# Mutating a minibinder against the N-acetyltransferase GCN5

The starting design is a 64-residue minibinder with four helices and a short C-terminal tail. It has no reliably predicted position on its target, the N-acetyltransferase GCN5 from Pseudomonadaceae. All structures and binding effects described here are computed, not measured.

Target: MDEHRIETERLTLRPPQPQDADEVQRLAGDFRIADVTSSIPHPYPPELAQRWIERCVQEWASGAAANFIITESGSGQLVGSIALKEIGRGEAEVGYWIGVPYWSRGYASEACNALVDFAFRQLRLRRLHASHLARNPQSGRVLFKAGFRHLGLGHSACGAQGKVEPVELYERVSGE

Starting design: MDFEDEDELEEFFRRSRDDRREIRRAFRRLLRTRRGIRLLERFLRRMIRRGDYEFFFYFFFYLV

A model of the two together, with the target as the first chain:
Amino acid sequence: MDEHRIETERLTLRPPQPQDADEVQRLAGDFRIADVTSSIPHPYPPELAQRWIERCVQEWASGAAANFIITESGSGQLVGSIALKEIGRGEAEVGYWIGVPYWSRGYASEACNALVDFAFRQLRLRRLHASHLARNPQSGRVLFKAGFRHLGLGHSACGAQGKVEPVELYERVSGE
Amino acid sequence: MDFEDEDELEEFFRRSRDDRREIRRAFRRLLRTRRGIRLLERFLRRMIRRGDYEFFFYFFFYLV
Repeated sequence: MDEHRIETERLTLRPPQPQDADEVQRLAGDFRIADVTSSIPHPYPPELAQRWIERCVQEWASGAAANFIITESGSGQLVGSIALKEIGRGEAEVGYWIGVPYWSRGYASEACNALVDFAFRQLRLRRLHASHLARNPQSGRVLFKAGFRHLGLGHSACGAQGKVEPVELYERVSGE
Repeated sequence: MDFEDEDELEEFFRRSRDDRREIRRAFRRLLRTRRGIRLLERFLRRMIRRGDYEFFFYFFFYLV
């Protein structure tokens, strides 16, 4: 249950639990989250957070993904989520979101750095990839601070409108 | 893997729902062409209208 915790200076990353559903629903339900992500619909449907948590539990059990809730260590306040997805063949994709009230606190960079370390040191992965919507360059700064390098342009779905938009593609290779 | 329309894509999604890698590979192939992008957009809008949000678990997002 707690064997997958990651501690940082200010954050605790831990697997999602059923009790997280209400706060996930509240934070992910802000249009500004859906507007800059590819995986969050808007309006955020009833019970989607619970179904997402159930999926995360399955993915942890199978080893297909490592999904974390991000909390402030002192208060336990849920501030977002970060994950390694499609784990296999020494690779994974990084994805995250931070709730709007917690933006601009460096939490995304702090969580991302911790996740990269976990991926390379504990899971022994060799390569991580990530992307962000081209129109949201702030995510590129987060990835840059976590040691990712830019690969070029691609496309991804944007869930809020069922649109496909340009993305910037990144990778991080283990230096070991 | 080519799809003629959103009905074929929906059938593929339903058949493949437990194989996350296969679904993501299909989405990445669709993203290579304008035709594939338009088909994917029609499929996504159909799923949203029906309230079927399982497909969102296969996409990632980034925030500041």

Each mutant is made from the running best, initially the starting design, and compared with it. Mutations are always in the binder.

## Phenylalanine 59 to leucine

Q: Is this tail mutation predicted to help or hurt the interaction?

A: Hurt. Neither version settles clearly on the target, so contacts cannot explain the loss.

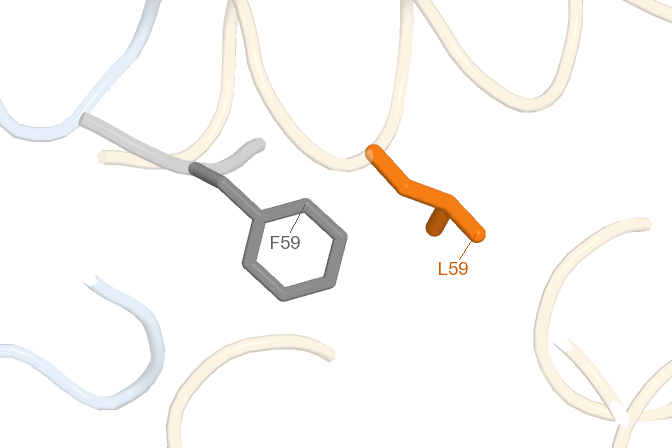
Phenylalanine 59 (old, gray) to leucine (new, orange), with the old binder overlaid on the new pose and no target residues (blue elsewhere) near enough to draw. Each close-up shows one of several predicted models, with close polar atoms joined by dashes; some don't hold up in repeat predictions, and the text doesn't count them.

## Leucine 40 to lysine, arginine 45 to tyrosine, leucine 63 to isoleucine

Q: Where does this mutant's predicted binding land relative to the running best?

A: Below it. Two mutations lie in helix 3 and one in the tail. The binder's placement stays uncertain, and no single mutation can be blamed.

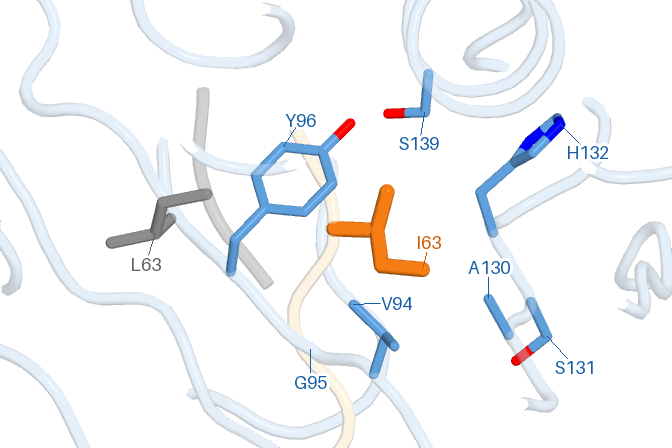
Leucine 63 to isoleucine near target Tyr96 and Ser131, with the old binder overlaid on the new pose.

## Arginine 24 to glutamine

Q: What is the call on this mutation: keep, cut, or indifferent?

A: Indifferent; predicted binding is flat. Helix 2 loses a positive charge, but there is no dependable interface to interpret.

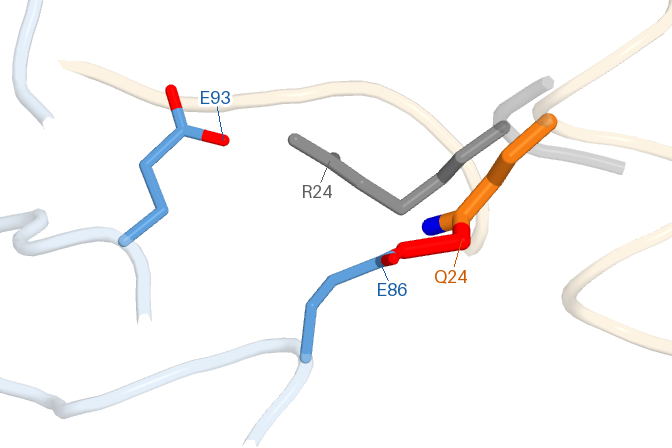
Arginine 24 to glutamine near target Glu86 and Glu93.

## Leucine 63 to isoleucine

Q: Would this mutation alone be expected to raise or lower binding?

A: Neither; it would likely leave binding unchanged. The binder now takes a defined position, with Ile63 against target Ser131 and His132, but shifting the side chain's branch point brings no evident advantage.

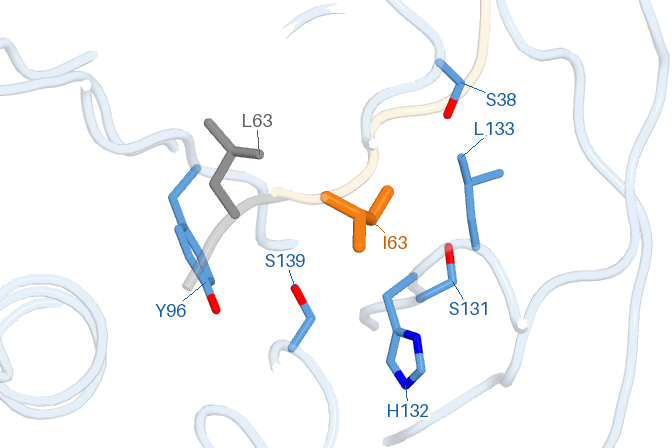
Leucine 63 to isoleucine near target Ser131 and His132, with the old binder overlaid on the new pose.

## Arginine 17 to asparagine

Q: Is this mutant's predicted binding stronger or weaker?

A: Neither; about equal. Helix 1 trades a long cation for a short neutral amide, and the binder's position remains unresolved.

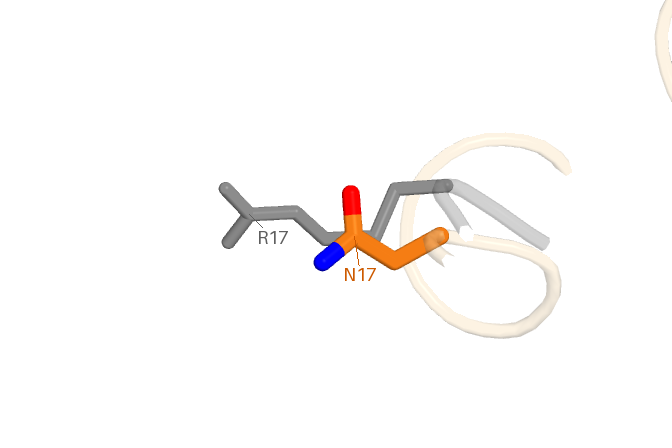
Arginine 17 to asparagine, with no target residue near enough to draw.

## Arginine 20 to tryptophan

Q: Would this mutation be expected to help or hurt the interaction?

A: Neither, really. A large aromatic ring on helix 2 offers surface to bury, yet no definite docking emerges.

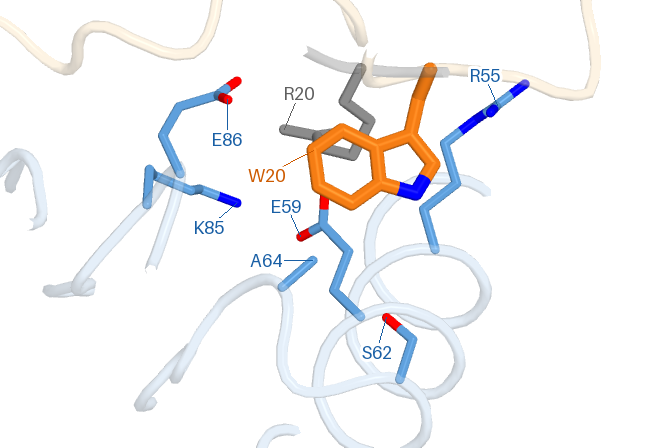
Arginine 20 to tryptophan near target Arg55, Glu59, Lys85 and Glu86.

## Arginine 28 to lysine, phenylalanine 57 to isoleucine, phenylalanine 59 to tyrosine

Q: Where is this mutant predicted to land relative to the running best?

A: On par. It adopts a defined position, with Ile57 of helix 4 against target Leu48, but Lys28 and Tyr59 make no lasting contact. The starting design remains the running best.

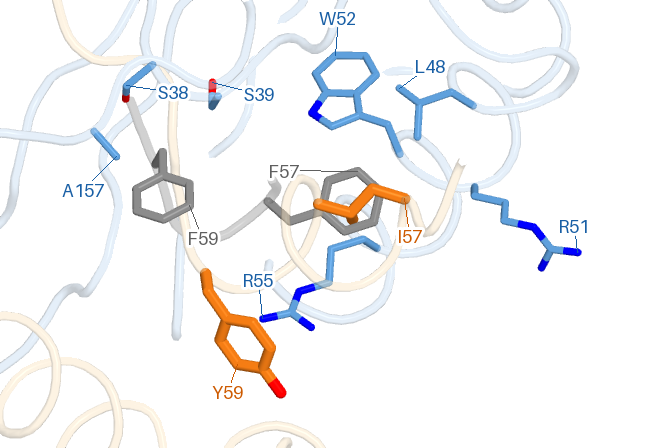
Phenylalanine 57 to isoleucine and phenylalanine 59 to tyrosine near target Ser39, Leu48 and Trp52.

## Phenylalanine 60 to aspartate

Q: Keep, cut, or indifferent on this tail mutation?

A: Keep; predicted binding improves. The previously unplaced binder settles on the target, though Asp60 only grazes target Ser38, Ser39 and Lys85. Such light contact hardly explains the gain, but these polar surroundings may suit a carboxylate better than a hydrophobic ring. Asp60 carries forward.

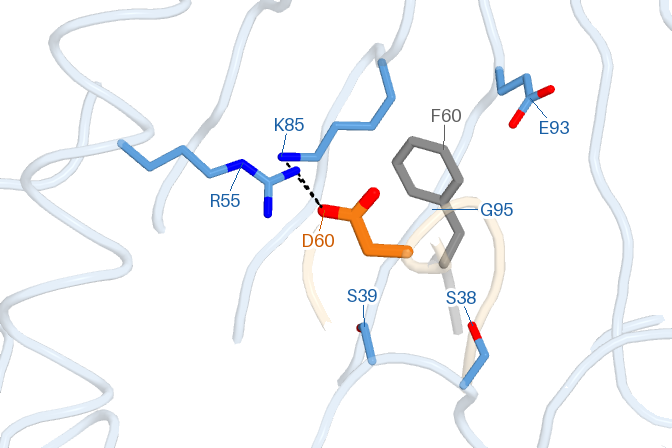
Phenylalanine 60 to aspartate near target Ser38, Ser39, Lys85 and Glu93.

## Arginine 45 to tyrosine, phenylalanine 56 to tryptophan, phenylalanine 61 to leucine

Q: Would these mutations be expected to raise or lower binding?

A: Lower it, most likely. Beforehand, Arg45 touches target Gly162, Phe56 lies against target Ser39, Pro41 and Gly159, and Phe61 makes only glancing contact. The mutant loses its defined placement, and any of the mutations could be responsible.

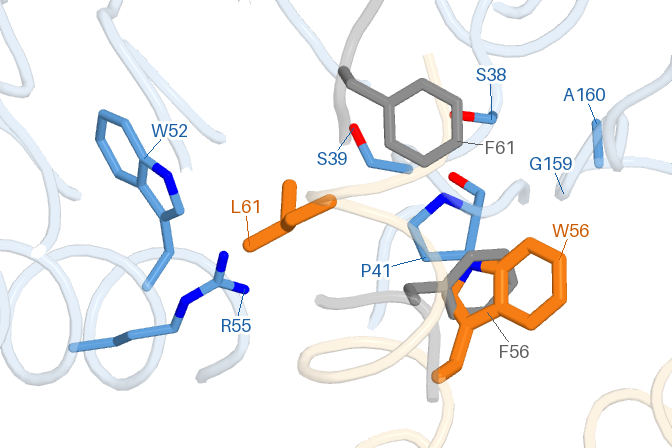
Phenylalanine 61 to leucine and phenylalanine 56 to tryptophan near target Ser39, Pro41 and Gly159, with the mutant overlaid on the earlier pose.

## Glutamate 41 to aspartate, phenylalanine 57 to tryptophan, leucine 63 to tyrosine

Q: Which word fits this mutant's predicted binding: stronger or weaker?

A: Weaker. In the running best, Glu41 hydrogen-bonds to the backbone of target Val164, Phe57 rests on target Leu48, Trp52 and Arg55, and Leu63 meets target Gly95 and Tyr96. The mutant cannot be placed reliably. A shorter acid might miss its partner, or the larger rings might crowd theirs.

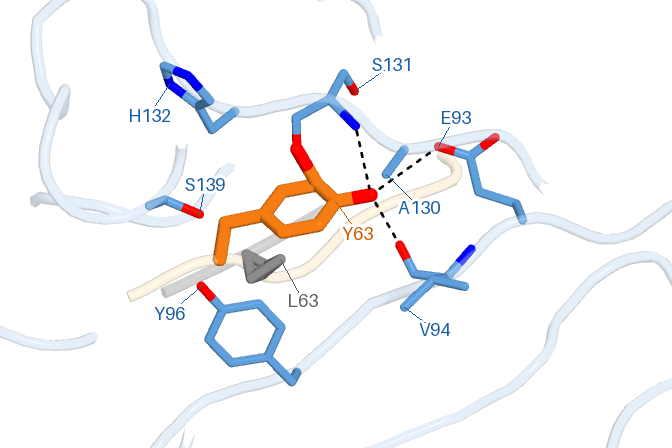
Leucine 63 to tyrosine near target Tyr96, Ser131 and Ser139.

## Leucine 44 to methionine, tyrosine 62 to leucine, leucine 63 to alanine

Q: Are these mutations predicted to help or hurt the interaction?

A: Help. In helix 3, Met44 keeps leucine's contact with target Gly162 and adds Ala157 and Lys163. Leu62 gives up tyrosine's hydrogen bond to target Ser156, but lies against target Thr37, Ser38, Ser131 and Leu133 and pairs backbones with target Tyr96. Ala63 pairs backbones with target Ser131 and retains a hydrogen bond to target Ser139.

Smaller side chains may let the tail's main chain approach more closely, although the credit cannot be divided. All three mutations carry forward.

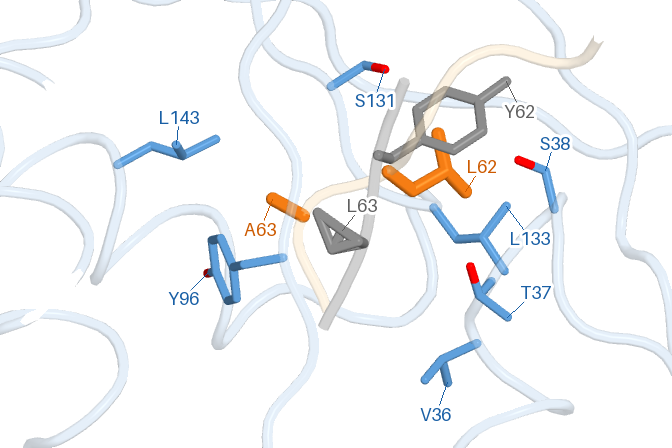
Tyrosine 62 to leucine and leucine 63 to alanine near target Thr37, Tyr96, Ser131 and Leu143.

## Leucine 31 to glutamate, arginine 45 to serine, phenylalanine 57 to tryptophan

Q: Where do the predictions put this mutant relative to the running best?

A: On par. Glu31 loses leucine's contact with target His155 but hydrogen-bonds to the backbone of target Ala157. Ser45 drops arginine's bond to target Gly162, while Trp57 covers the same residues as phenylalanine. Gains and losses may cancel.

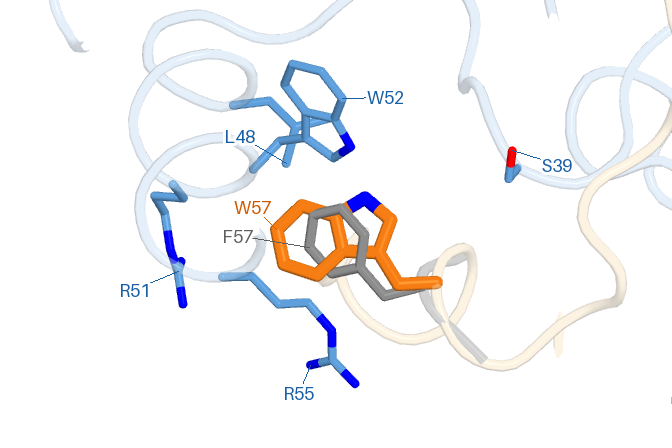
Phenylalanine 57 to tryptophan near target Leu48, Arg51, Trp52 and Arg55.

## Glutamate 22 to arginine

Q: What is the call on this charge reversal: keep, cut, or indifferent?

A: Indifferent; computed binding is flat. Neither side chain consistently reaches the target from this helix 2 position, which probably explains the tolerance.

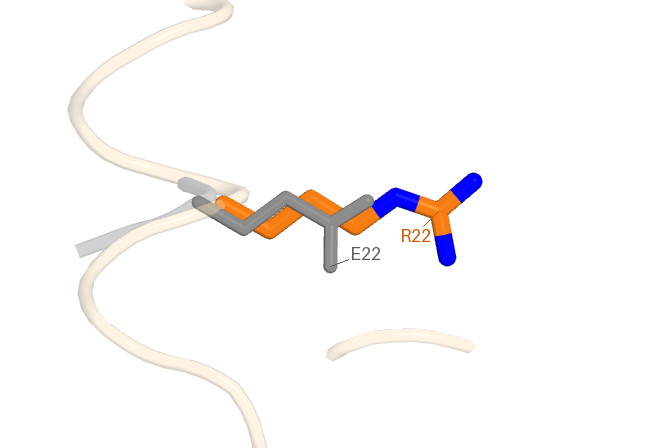
Glutamate 22 to arginine, with no target residue near enough to draw.

## Phenylalanine 56 to isoleucine

Q: Would this helix 4 mutation be expected to raise or lower binding?

A: Neither; binding would likely stay the same. Ile56 still touches target Ser39 and Pro41, exchanging target Ile40 and Gly159 for Leu48. A smaller hydrophobic side chain apparently serves as well as the ring.

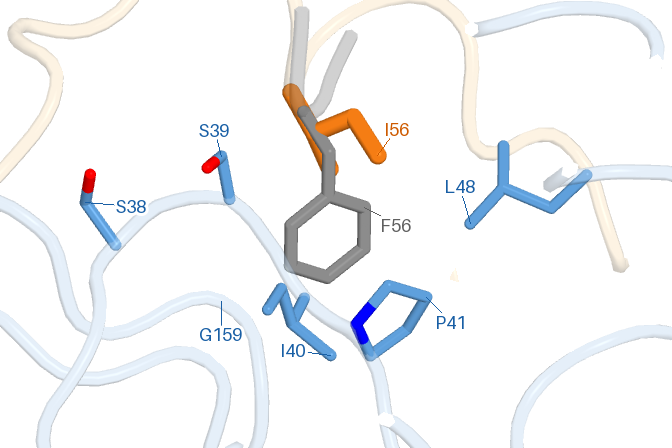
Phenylalanine 56 to isoleucine near target Ser39, Ile40, Pro41 and Leu48.

## Arginine 20 to tyrosine

Q: Is this mutant's modelled binding stronger or weaker?

A: Neither; about equal. Arg20 forms a salt bridge with target Glu86 but sits near the like charge of target Arg55. Tyrosine only brushes this patch, removing attraction and repulsion together. Binder Arg28 picks up a salt bridge with Glu86, which may also compensate.

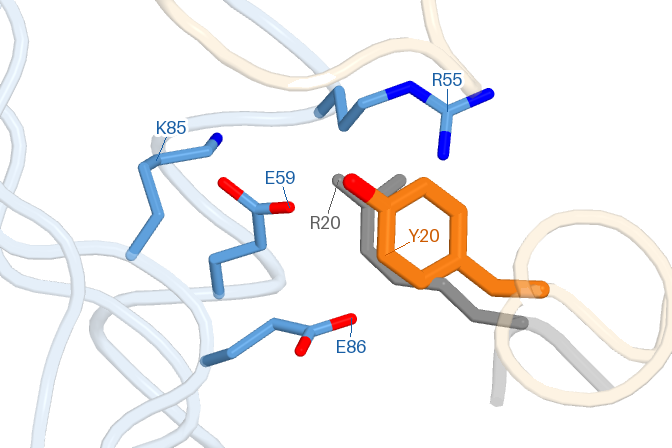
Arginine 20 to tyrosine near target Arg55, Glu59, Lys85 and Glu86.

## Glutamate 41 to arginine, leucine 62 to glutamine, alanine 63 to glutamate

Q: Would these mutations be expected to help or hurt the interaction?

A: Hurt, badly. Arg41 loses glutamate's hydrogen bond to target Val164. Gln62 gains a bond to target Ser38 but loses contact with target Leu133 and the backbone pairing with target Tyr96. The backbone of Glu63 bonds to target Asn136 instead of Ser131 and Ser139.

Elsewhere, binder Arg20 loses its salt bridge and binder Arg45 its hydrogen bond. This suggests a broad disturbance, with no single mutation identifiable as the cause.

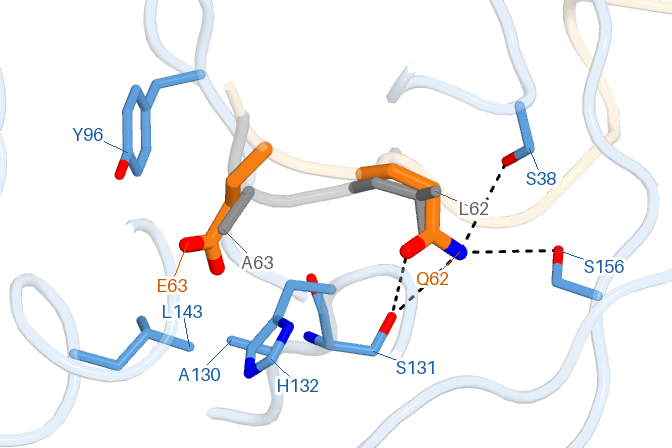
Leucine 62 to glutamine and alanine 63 to glutamate near target Ser38, Tyr96, Ser131 and Leu143.

## Alanine 63 to glutamine

Q: Where does this mutant's computed binding land relative to the running best?

A: Below it. Gln63 loses alanine's contact with target Leu143, and its backbone bonds to target Asn136 in place of Ser131 and Ser139. Neighbouring binder Leu62 also loses its backbone pairing with target Tyr96. The longer, polar side chain probably pushes the tail out of alignment.

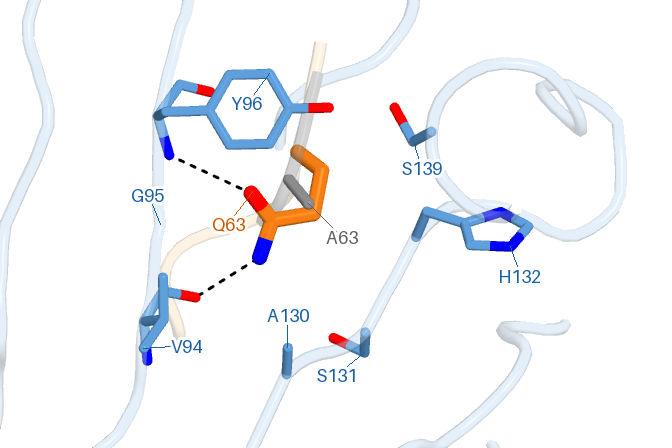
Alanine 63 to glutamine near target Gly95, Tyr96, Ser131 and Ser139.

## Aspartate 60 to glutamate

Q: Keep, cut, or indifferent on lengthening this acid?

A: Indifferent; predicted binding is flat. Both residues hydrogen-bond through their backbone to target Ser38 and sit against the like-charged target Glu93. The extra methylene seems to matter little, and Asp60 stays.

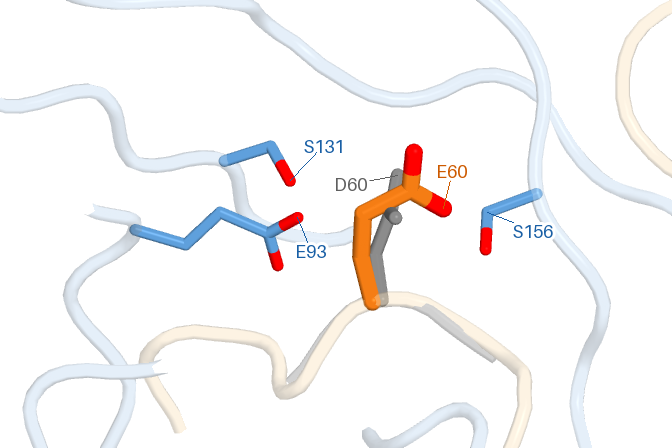
Aspartate 60 to glutamate near target Glu93, Ser131 and Ser156.

## Phenylalanine 59 to leucine

Q: On the current running best, would this mutation be expected to raise or lower binding?

A: Raise it, most likely, and by a lot. Phe59 touches target Ala157, whereas Leu59 lies against target Ser39. Helix 4 gains contacts too: binder Phe55, Phe56 and Tyr58 meet target Gly159, Ala160 and Arg55, respectively. Some contacts go, including the hydrogen bond from binder Phe61's backbone to target Glu93.

Leucine may let helix 4 seat more closely. The same mutation lowers predicted binding in the starting design, so its benefit apparently depends on the mutations kept since, perhaps because they anchor the tail. Leu59 is kept.

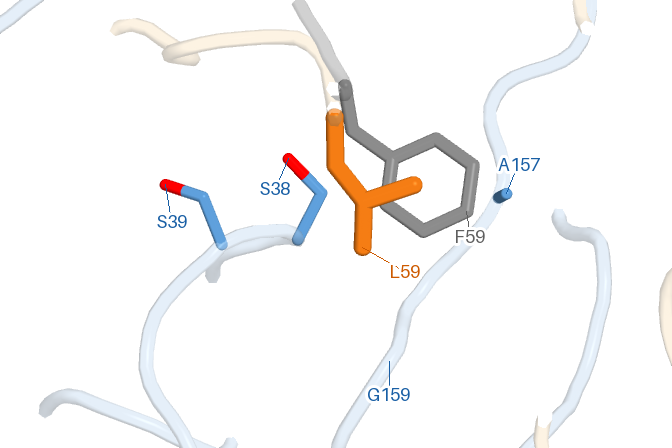
Phenylalanine 59 to leucine near target Ser38, Ser39, Ala157 and Gly159.

## The overall best design

The best design combines leucine 44 to methionine, phenylalanine 59 to leucine, phenylalanine 60 to aspartate, tyrosine 62 to leucine and leucine 63 to alanine. Its interface is confidently modelled, and its predicted binding is far better than the starting design's.

Final design: MDFEDEDELEEFFRRSRDDRREIRRAFRRLLRTRRGIRLLERFMRRMIRRGDYEFFFYLDFLAV

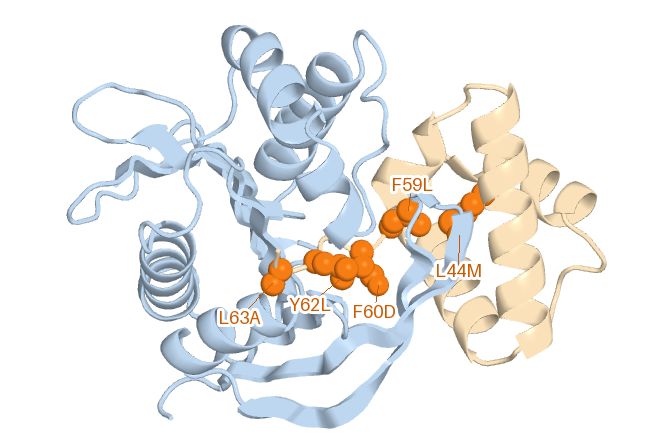
The final complex, with the target pale blue, the binder pale orange and side chains that differ from the start as orange spheres.

## What this target wants from a binder

The predictions favor a tail whose backbone hydrogen-bonds to target Ser38, Tyr96, Ser131, Asn136 and Ser139. The preferred tail has an acid of either length at 60, leucine at 62, alanine at 63 and, in that setting, leucine at 59. Hydrophobic Phe61 and Val64 of the binder both lie against target Tyr96 and Trp97.

On helix 4, they favor hydrophobic side chains: phenylalanine or isoleucine at 56 against target Pro41, and an aromatic ring at 57 against target Leu48 and Trp52. On helix 3, Glu41, Met44 and Arg45 engage target Gly162 to Val164, though none is tested alone. On helix 2, Arg20 and Arg24 form salt bridges with target Glu86, but Arg20 is replaceable.

The predictions disfavor long polar side chains at 63, as well as combinations that break the tail's backbone pairing. Enlarging the interface's aromatic rings, tried only alongside other mutations, brings no predicted gain.